Client: What surface of the target does this nanobody cover?

Consultant: The target is an XRE family transcriptional regulator from Mycobacteriaceae, and the surface is a patch of helices and loops where hydrophobic side chains lie among polar and acidic ones. The structures and every effect on binding are computational judgments, not measurements.

Client: Here is the target: MTTTHAPTHAPADFAPIHPGEILLTEFLEPLGITQYRIAKAIGVPARRINEIVHGKRAITADTALRLSRALGLSDMFWVNMQAQYDADIARDHLAARLDAINNMVPINSGD

And the starting nanobody: DVQLQASGGGSVQAGGSLRLSCVASQNILSNALSGWYRQVPGSQRERVALIFGDEIVYAGSVEGRFTISRDNAKNSIYLQMNNLKPEDSAVYYCRAIDNGIYWGQGTQVTVSS

Predicted complex (target, then binder):
């Protein structure tokens, strides 16, 4: 199926998108770069790239810097993408527990 | 549910300019991986430009001619297209990725020689 319209939201579609999926679908595939080639270019095991693109491994700061250099991006591109993903996952898991935390800095914004 | 609405397409002669706009129904674009794609009938949709935070990536075929920008106050991204060529003719789509993938409906760009 070619993606031609805004996707219908199923329960799985509400899950945060792993940065590895972005790496695969928005960079490697469009640029014709195989997982092996990017792994070799940045000096990491091909299995690491494979696990990242399948969402089984986080992009650590070390790997993030290497990927950014290889793809012509600022050093913070993959660092920020992973941090946002981690925060989104944590927010989904913590929802009510976060709501229960009282603000210790009482800047009154009206409630 | 997030809605993206793209506009600004039209017909122009080669060498001309157009500015595309994409407005989000919710304030998501400051944190999203957003961008523009284009599709010619019978071909796969291809990436034109991406923006994430302060990071911008262009397809090689449009670099130096197209400029993506974001206005968070208006929940919008834009594509300024200069020095248009007939090969730029396509349906242009905006897209945003945060905790889902959202596509706008297309806007047609036609460049005549």
């Amino acid at each position: 199926m070619t993606t031609t319209h805004a996707p219908t939201h199923a329960p799985a579609d509400f899950a945060p998108i792993h940065p590895g999926e972005i790496l695969l679908t928005e960079f490697l595939e469009p640029l014709g770069i195989t997982q092996y080639r990017i792994a070799k270019a940045i000096g990491v095991p091909a299995r690491r790239i494979n696990e990242i693109v399948h969402g089984k491994r986080a992009i650590t700061a070390d790997t993030a810097l290497r990927l950014s250099r290889a793809l012509g991006l600022s050093d913070m591109f993959w660092v920020n993408m992973q941090a946002q993903y981690d925060a989104d996952i944590a927010r989904d898991h913590l929802a009510a527990r976060l709501d229960a935390i009282n603000n210790m800095v009482p800047i009154n914004s009206g409630d | 549910d997030v809605q993206l609405q793209a506009s600004g397409g039209g017909s122009v002669q080669a060498g001309g300019s157009l500015r595309l706009s994409c407005v989000a129904s919710q304030n998501i674009l400051s944190n999203a991986l957003s961008g523009w794609y284009r599709q010619v009938p019978g071909s796969q949709r291809e990436r034109v430009a991406l923006i994430f935070g302060d990071e911008i990536v262009y397809a090689g075929s449009v670099e130096g001619r197209f400029t993506i920008s974001r206005d968070n106050a208006k929940n919008s991204i834009y594509l300024q297209m200069n020095n248009l060529k007939p090969e730029d003719s396509a349906v242009y789509y905006c897209r945003a990725i945060d905790n889902g993938i959202y596509w706008g409906q297309g806007t047609q760009v036609t460049v005549s020689s």

Numbering runs sequentially along each chain, without an antibody scheme. The first trial pairs Leu33→Asp in the binder's CDR1 loop with Phe52→Tyr in CDR2. What happens?

Consultant: It is a poorer predicted binder. The swaps replace a hydrophobic side chain with a charge and add a hydroxyl to a ring. Neither this design nor the start has a reliable placement on the target, so contacts cannot explain the result.

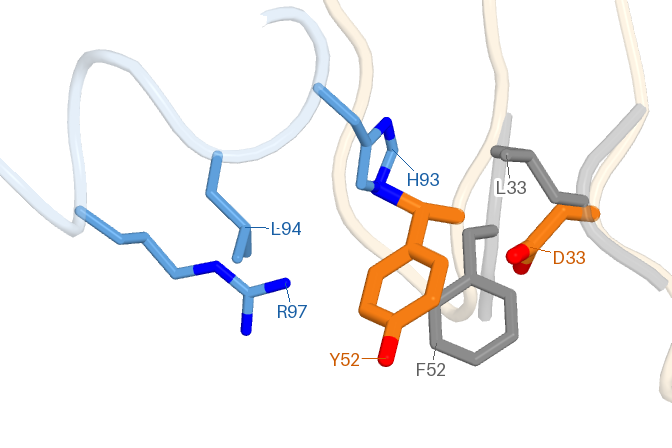
Leu33→Asp and Phe52→Tyr near target His93, Leu94 and Arg97, with the old binder overlaid on the new pose, old side chains gray, new ones orange and target residues blue. The close-ups each come from a single predicted structure, whose polar contacts are dashed; some don't hold up in repeat predictions, and the text doesn't count them.

Client: What about Phe52→Leu alone?

Consultant: Trading the ring for a smaller, branched side chain is predicted to be harmless, with no gain. The placement stays uncertain, and the start remains the working design.

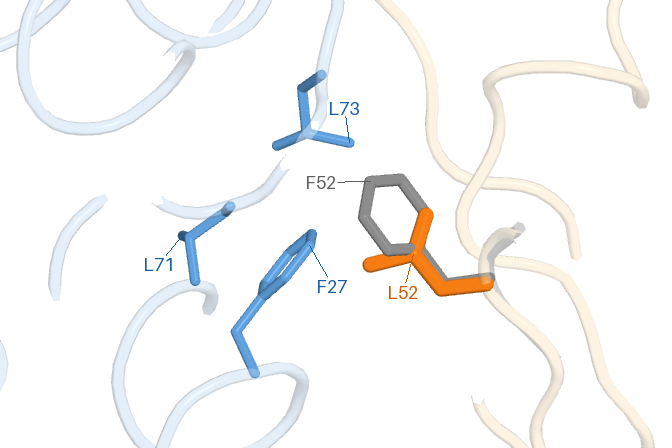
Phe52→Leu near target Phe27, Leu71 and Leu73, with the old binder overlaid on the new pose.

Client: Next is Asn31→Gln in CDR1, with Ile97→Val, Asn99→Val and Tyr102→Ser in CDR3.

Consultant: Predicted binding is about the same. Lengthening an amide and reshaping CDR3 yields no dependable pose, and none of these swaps is kept.

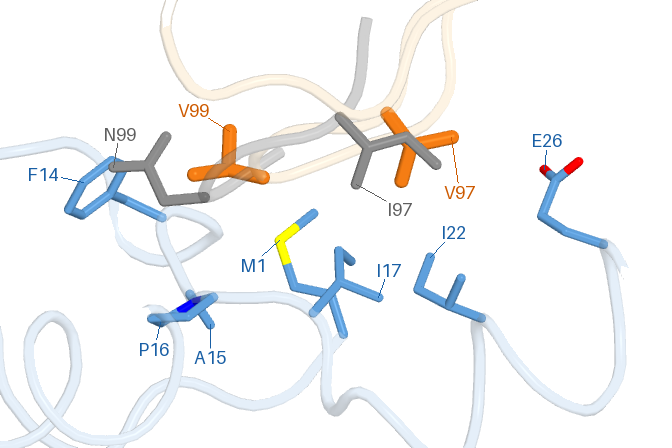
Asn99→Val and Ile97→Val near target Phe14, Pro16, Ile17 and Ile22.

Client: And Asn31→Asp, Leu33→Met, Glu55→Asp and Arg95→Val?

Consultant: Together they are predicted to be harmful. They touch all three loops and make the binder more negative, but without a settled pose I cannot assign blame.

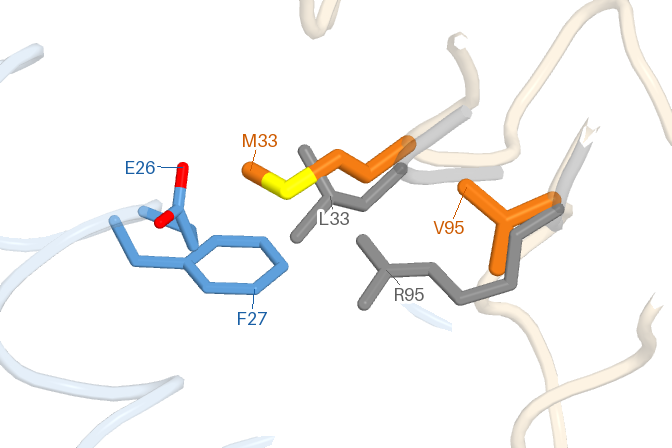
Leu33→Met and Arg95→Val near target Glu26 and Phe27, with the old binder overlaid on the new pose.

Client: Suppose Leu33→Asp and Phe52→Tyr come with Val57→Ile in CDR2 and Ile101→Met in CDR3.

Consultant: That design is predicted to bind more weakly than the start. The extra swaps keep their positions hydrophobic and do not rescue the pair. How it docks is still unclear.

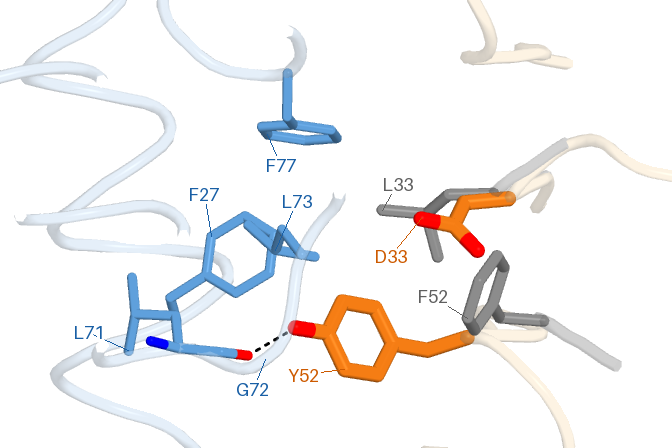
Phe52→Tyr and Leu33→Asp near target Phe27, Leu73 and Phe77, with the old binder overlaid on the new pose.

Client: How do positive charges fare, with Leu33→Lys and Phe52→Arg?

Consultant: They give a poorer predicted binder. Losing hydrophobic surface may be the cost, though there are no trustworthy contacts to check that against.

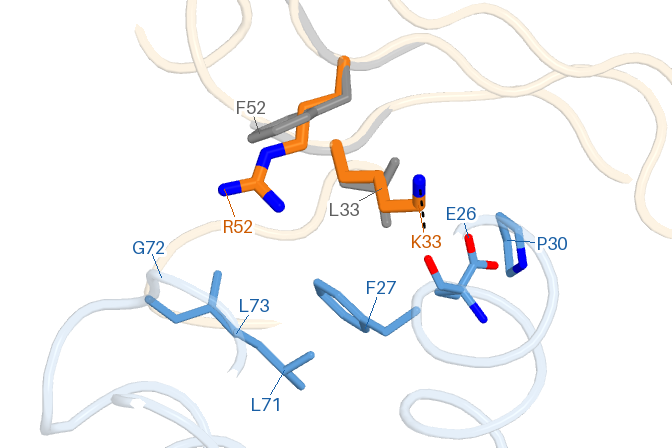
Leu33→Lys and Phe52→Arg near target Glu26, Phe27 and Leu73, with the old binder overlaid on the new pose.

Client: Then Leu33→Gly with Asn99→Leu?

Consultant: The pair is predicted to be harmful. Glycine removes a side chain and can loosen CDR1, while leucine makes CDR3 greasier. The pose is unresolved, and their effects cannot be separated.

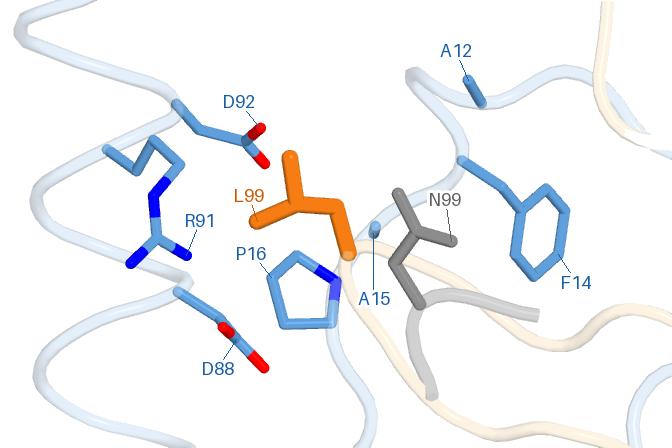
Asn99→Leu near target Phe14, Pro16, Asp88 and Asp92.

Client: What does Phe52→Tyr do by itself?

Consultant: It leaves predicted binding about level, still without a firm placement, and is not kept. That suggests Leu33→Asp is the liability in the first trial.

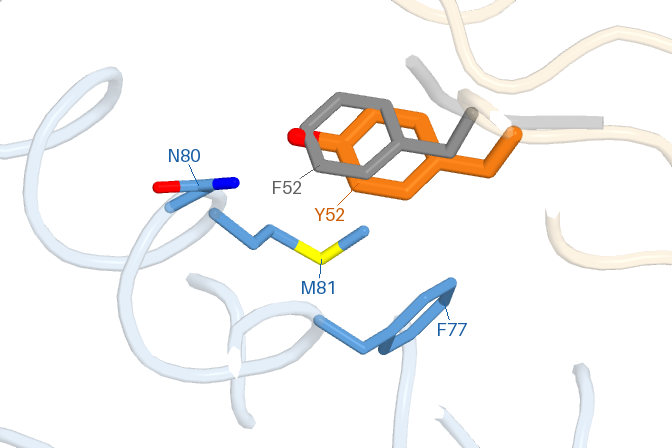
Phe52→Tyr near target Phe77, Asn80 and Met81.

Client: Now Asn31→Tyr, Phe52→Val, Arg95→Asn and Ile101→Thr.

Consultant: This version is predicted to bind more weakly. CDR1 gains a ring, CDR2 loses one, and CDR3 gives up a charge and some hydrophobic bulk. No reliable pose shows which matters, and the start is still the working design.

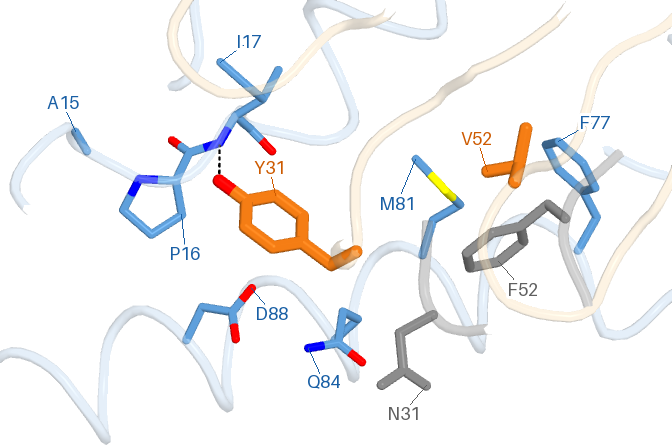
Phe52→Val and Asn31→Tyr near target Pro16, Phe77, Met81 and Gln84.

Client: And Asn99→Arg alone?

Consultant: It is a far better predicted binder and becomes the working design. The nanobody now takes a definite position. Its Arg99 forms a salt bridge with target Asp92, hydrogen bonds to the target backbone at Phe14 and Asp88, and rests against Pro16.

Arginine's reach and positively charged, hydrogen-donating tip probably suit this meeting of a loop and an acidic helix. Valine and leucine offer neither, and bring no gain here, although both come with other swaps.

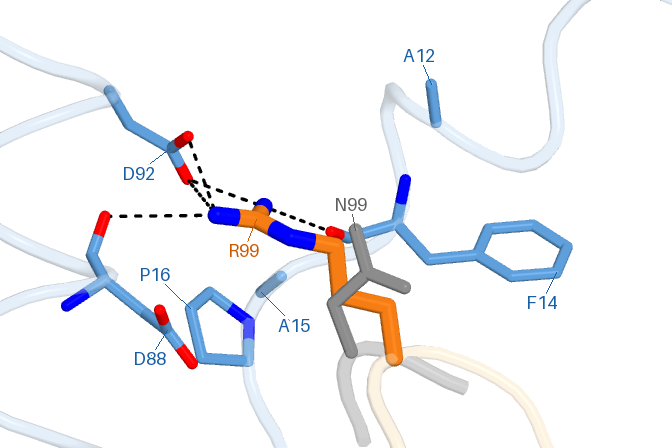
Asn99→Arg near target Phe14, Pro16, Asp88 and Asp92.

Client: On that background, what about Phe52→Tyr with Glu55→Asp?

Consultant: The pair is predicted to be helpful, and both carry forward. Binder Phe52 lies against target Asn80, Met81 and Gln84. Tyrosine keeps those contacts, adds Phe77, and hydrogen bonds to Gln84 and the Met81 backbone. Binder Glu55 touches target Phe77 and hydrogen bonds to Ser74. The shorter aspartate does the same, while also nestling against Leu73 and Ser74 and bonding to the Ser74 backbone.

The pose shifts, so the backbones of binder Asn31 and Arg99 gain hydrogen bonds to target Gln84 and Ile17 respectively, while binder Val57 leaves target Leu73. A closer CDR2 fit seems the likely reason, but neither swap earns the credit alone.

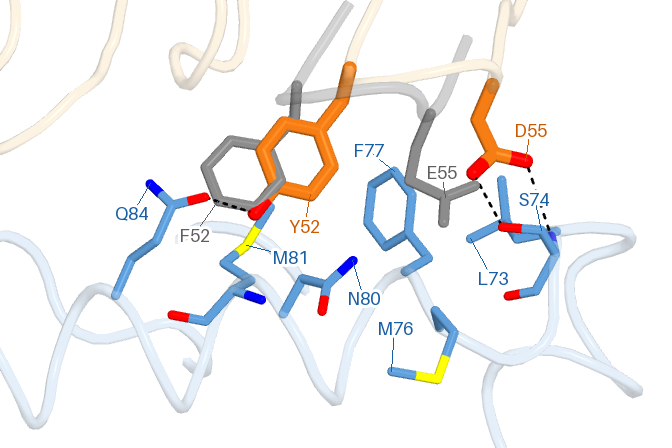
Phe52→Tyr and Glu55→Asp near target Leu73, Ser74, Phe77, Met81 and Gln84.

Client: Next come Asn31→Asp, Leu33→Pro, Arg99→Phe and Tyr102→Phe.

Consultant: The result is predicted to bind far more weakly, and it docks differently. Binder Phe99 sits against target Asn80, abandoning arginine's salt bridge and backbone bonds. Binder residue 33 moves from target Ile22 and Met81 to Phe27 and Phe77, while binder residues 31 and 102 have no lasting contact. Losing Arg99 is a plausible main cause, though proline may also distort CDR1.

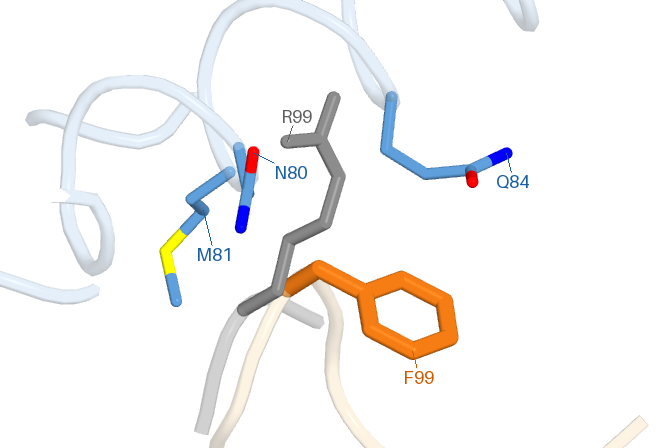
Arg99→Phe near target Asn80, Met81 and Gln84, with the old binder overlaid on the new pose.

Client: What does Asn31→Glu do?

Consultant: It is predicted to be harmless, without benefit, and is not adopted. Either residue bonds to target Gln84 through its backbone, which may explain why the side chain matters little. Elsewhere, binder Tyr37 gains contact with target Glu26, while binder Leu33 and Ile97 lose target Met81 and Ile22 respectively.

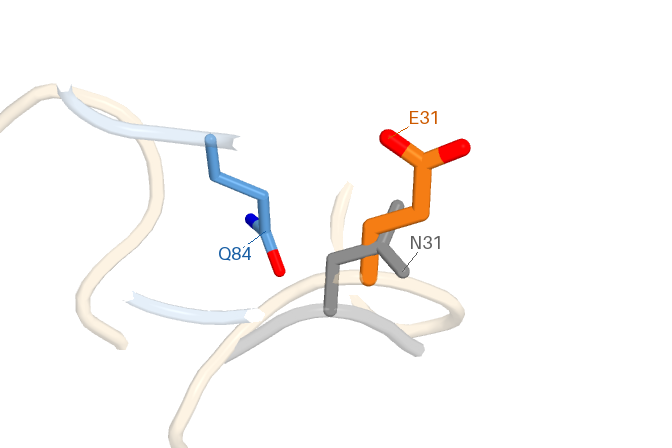
Asn31→Glu beside target Gln84.

Client: And Asp55→Ser?

Consultant: That single swap makes a far poorer predicted binder. Serine still touches target Phe77 and bonds to the Ser74 backbone, but it loses the bond to the Ser74 side chain and the close fit against Leu73 and Ser74. Binder Tyr52 also stops packing against target Gln84. Serine seems too small to engage this target loop as a carboxylate does, so Asp55 stays.

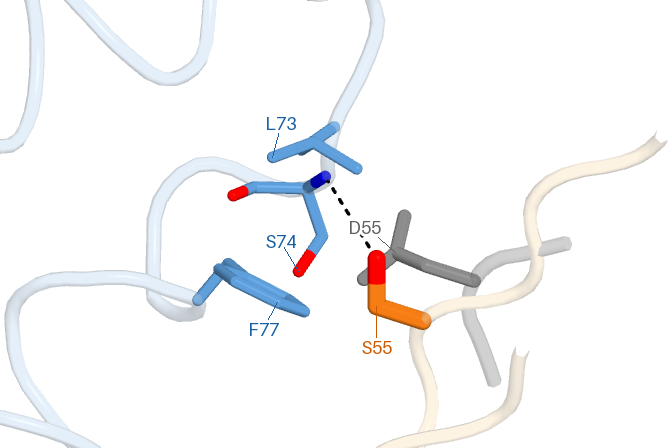
Asp55→Ser near target Leu73, Ser74 and Phe77.

Client: How about Ile101→Ser in CDR3?

Consultant: It is predicted to bind more tightly and becomes the working design. Isoleucine leans on target Ile17, whereas serine only grazes it. The pose shifts, however, bringing binder Tyr37 and Leu50 against target Glu26, and binder Val57 against target Phe27. My inference is that shedding bulk lets the rest of the binding face settle closer, so giving up a local contact can pay off elsewhere.

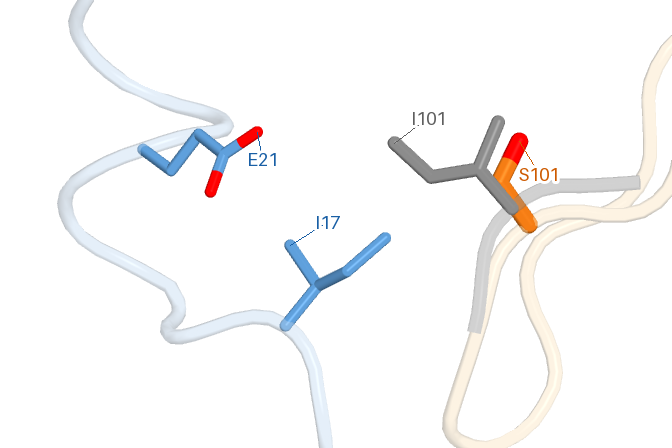
Ile101→Ser near target Ile17 and Glu21.

Client: With Ser101 in place, how does Asn31→Glu fare?

Consultant: Predicted binding is again essentially unchanged, so the working design stands. Binder Asn31 only brushes target Gln84 here. Glu31 restores the backbone hydrogen bond, and binder Tyr102 meets target Phe14, but those contacts bring no evident advantage.

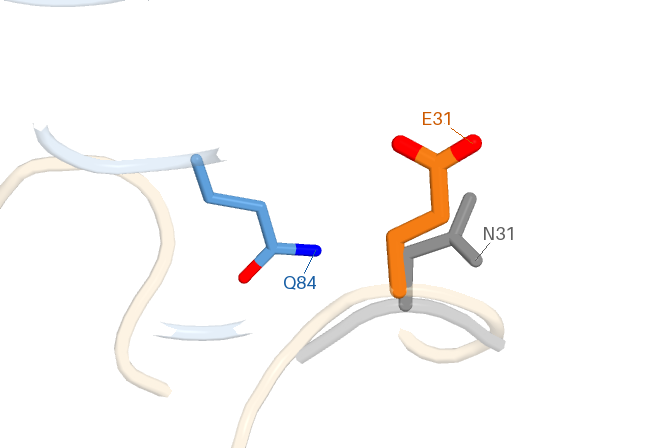
Asn31→Glu next to target Gln84.

Client: What if Asn31→Glu comes with Leu50→Ile, Gly53→Tyr and Asp54→Glu in CDR2?

Consultant: That is a better predicted binder, and all four swaps are kept. Binder Gly53 and Asp54 have no consistent contact with the target. In their place, Tyr53 lies against target Asn80 and hydrogen bonds to Gln84, and the longer Glu54 touches and bonds to target Ser74. Binder residue 50 moves from target Glu26 to Phe27, a more natural partner for a hydrophobic side chain.

Binder Glu31 makes its backbone bond to target Gln84, while binder Leu33 loses target Ile22 and Met81. Since Asn31→Glu alone is neutral, the gain probably comes from CDR2, though no single swap there is isolated.

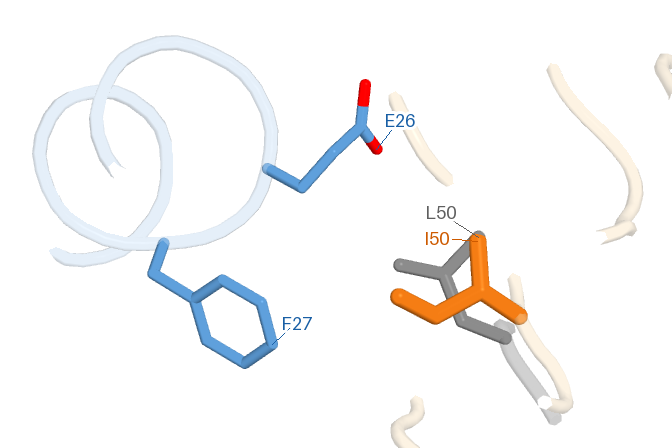
Leu50→Ile near target Glu26 and Phe27.

Client: Which design comes out best overall?

Consultant: That last one, a far better predicted binder than the start, with a confidently modelled interface. It carries Asn31→Glu, Leu50→Ile, Phe52→Tyr, Gly53→Tyr, Asp54→Glu, Glu55→Asp, Asn99→Arg and Ile101→Ser.

Its sequence is: DVQLQASGGGSVQAGGSLRLSCVASQNILSEALSGWYRQVPGSQRERVAIIYYEDIVYAGSVEGRFTISRDNAKNSIYLQMNNLKPEDSAVYYCRAIDRGSYWGQGTQVTVSS

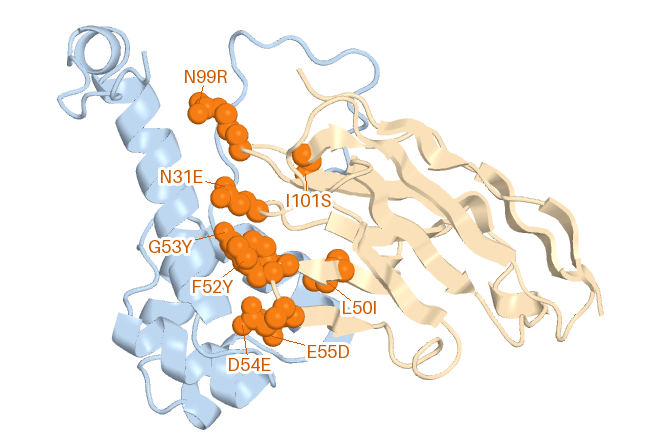
The whole final complex, with the target pale blue, the binder pale orange and side chains that differ from the start as orange spheres.

Client: So what does this target want from a binder?

Consultant: The predictions favor arginine at binder position 99, pairing with target Asp92 and bonding to the backbone around Phe14. In CDR2 they favor aspartate at 55 against target Ser74, and tyrosine at 52, whose ring and hydroxyl suit the target helix from Phe77 to Gln84. As a group, binder Ile50, Tyr53 and Glu54 extend that face, and a small serine is preferred to isoleucine at 101.

In support, binder Arg95 forms a salt bridge with target Glu26, which the framework residues Tyr37 and Arg47 also hydrogen bond. Hydrophobic binder Val57 covers target Phe27, and binder Ile97 covers target Ile17 and Ile22. Binder position 31 accepts asparagine or glutamate.

The predictions argue against shrinking Asp55 to serine or giving up Arg99. Replacing binder Leu33 also deserves caution: every trial that does so gives a poorer predicted binder, although it is never changed alone.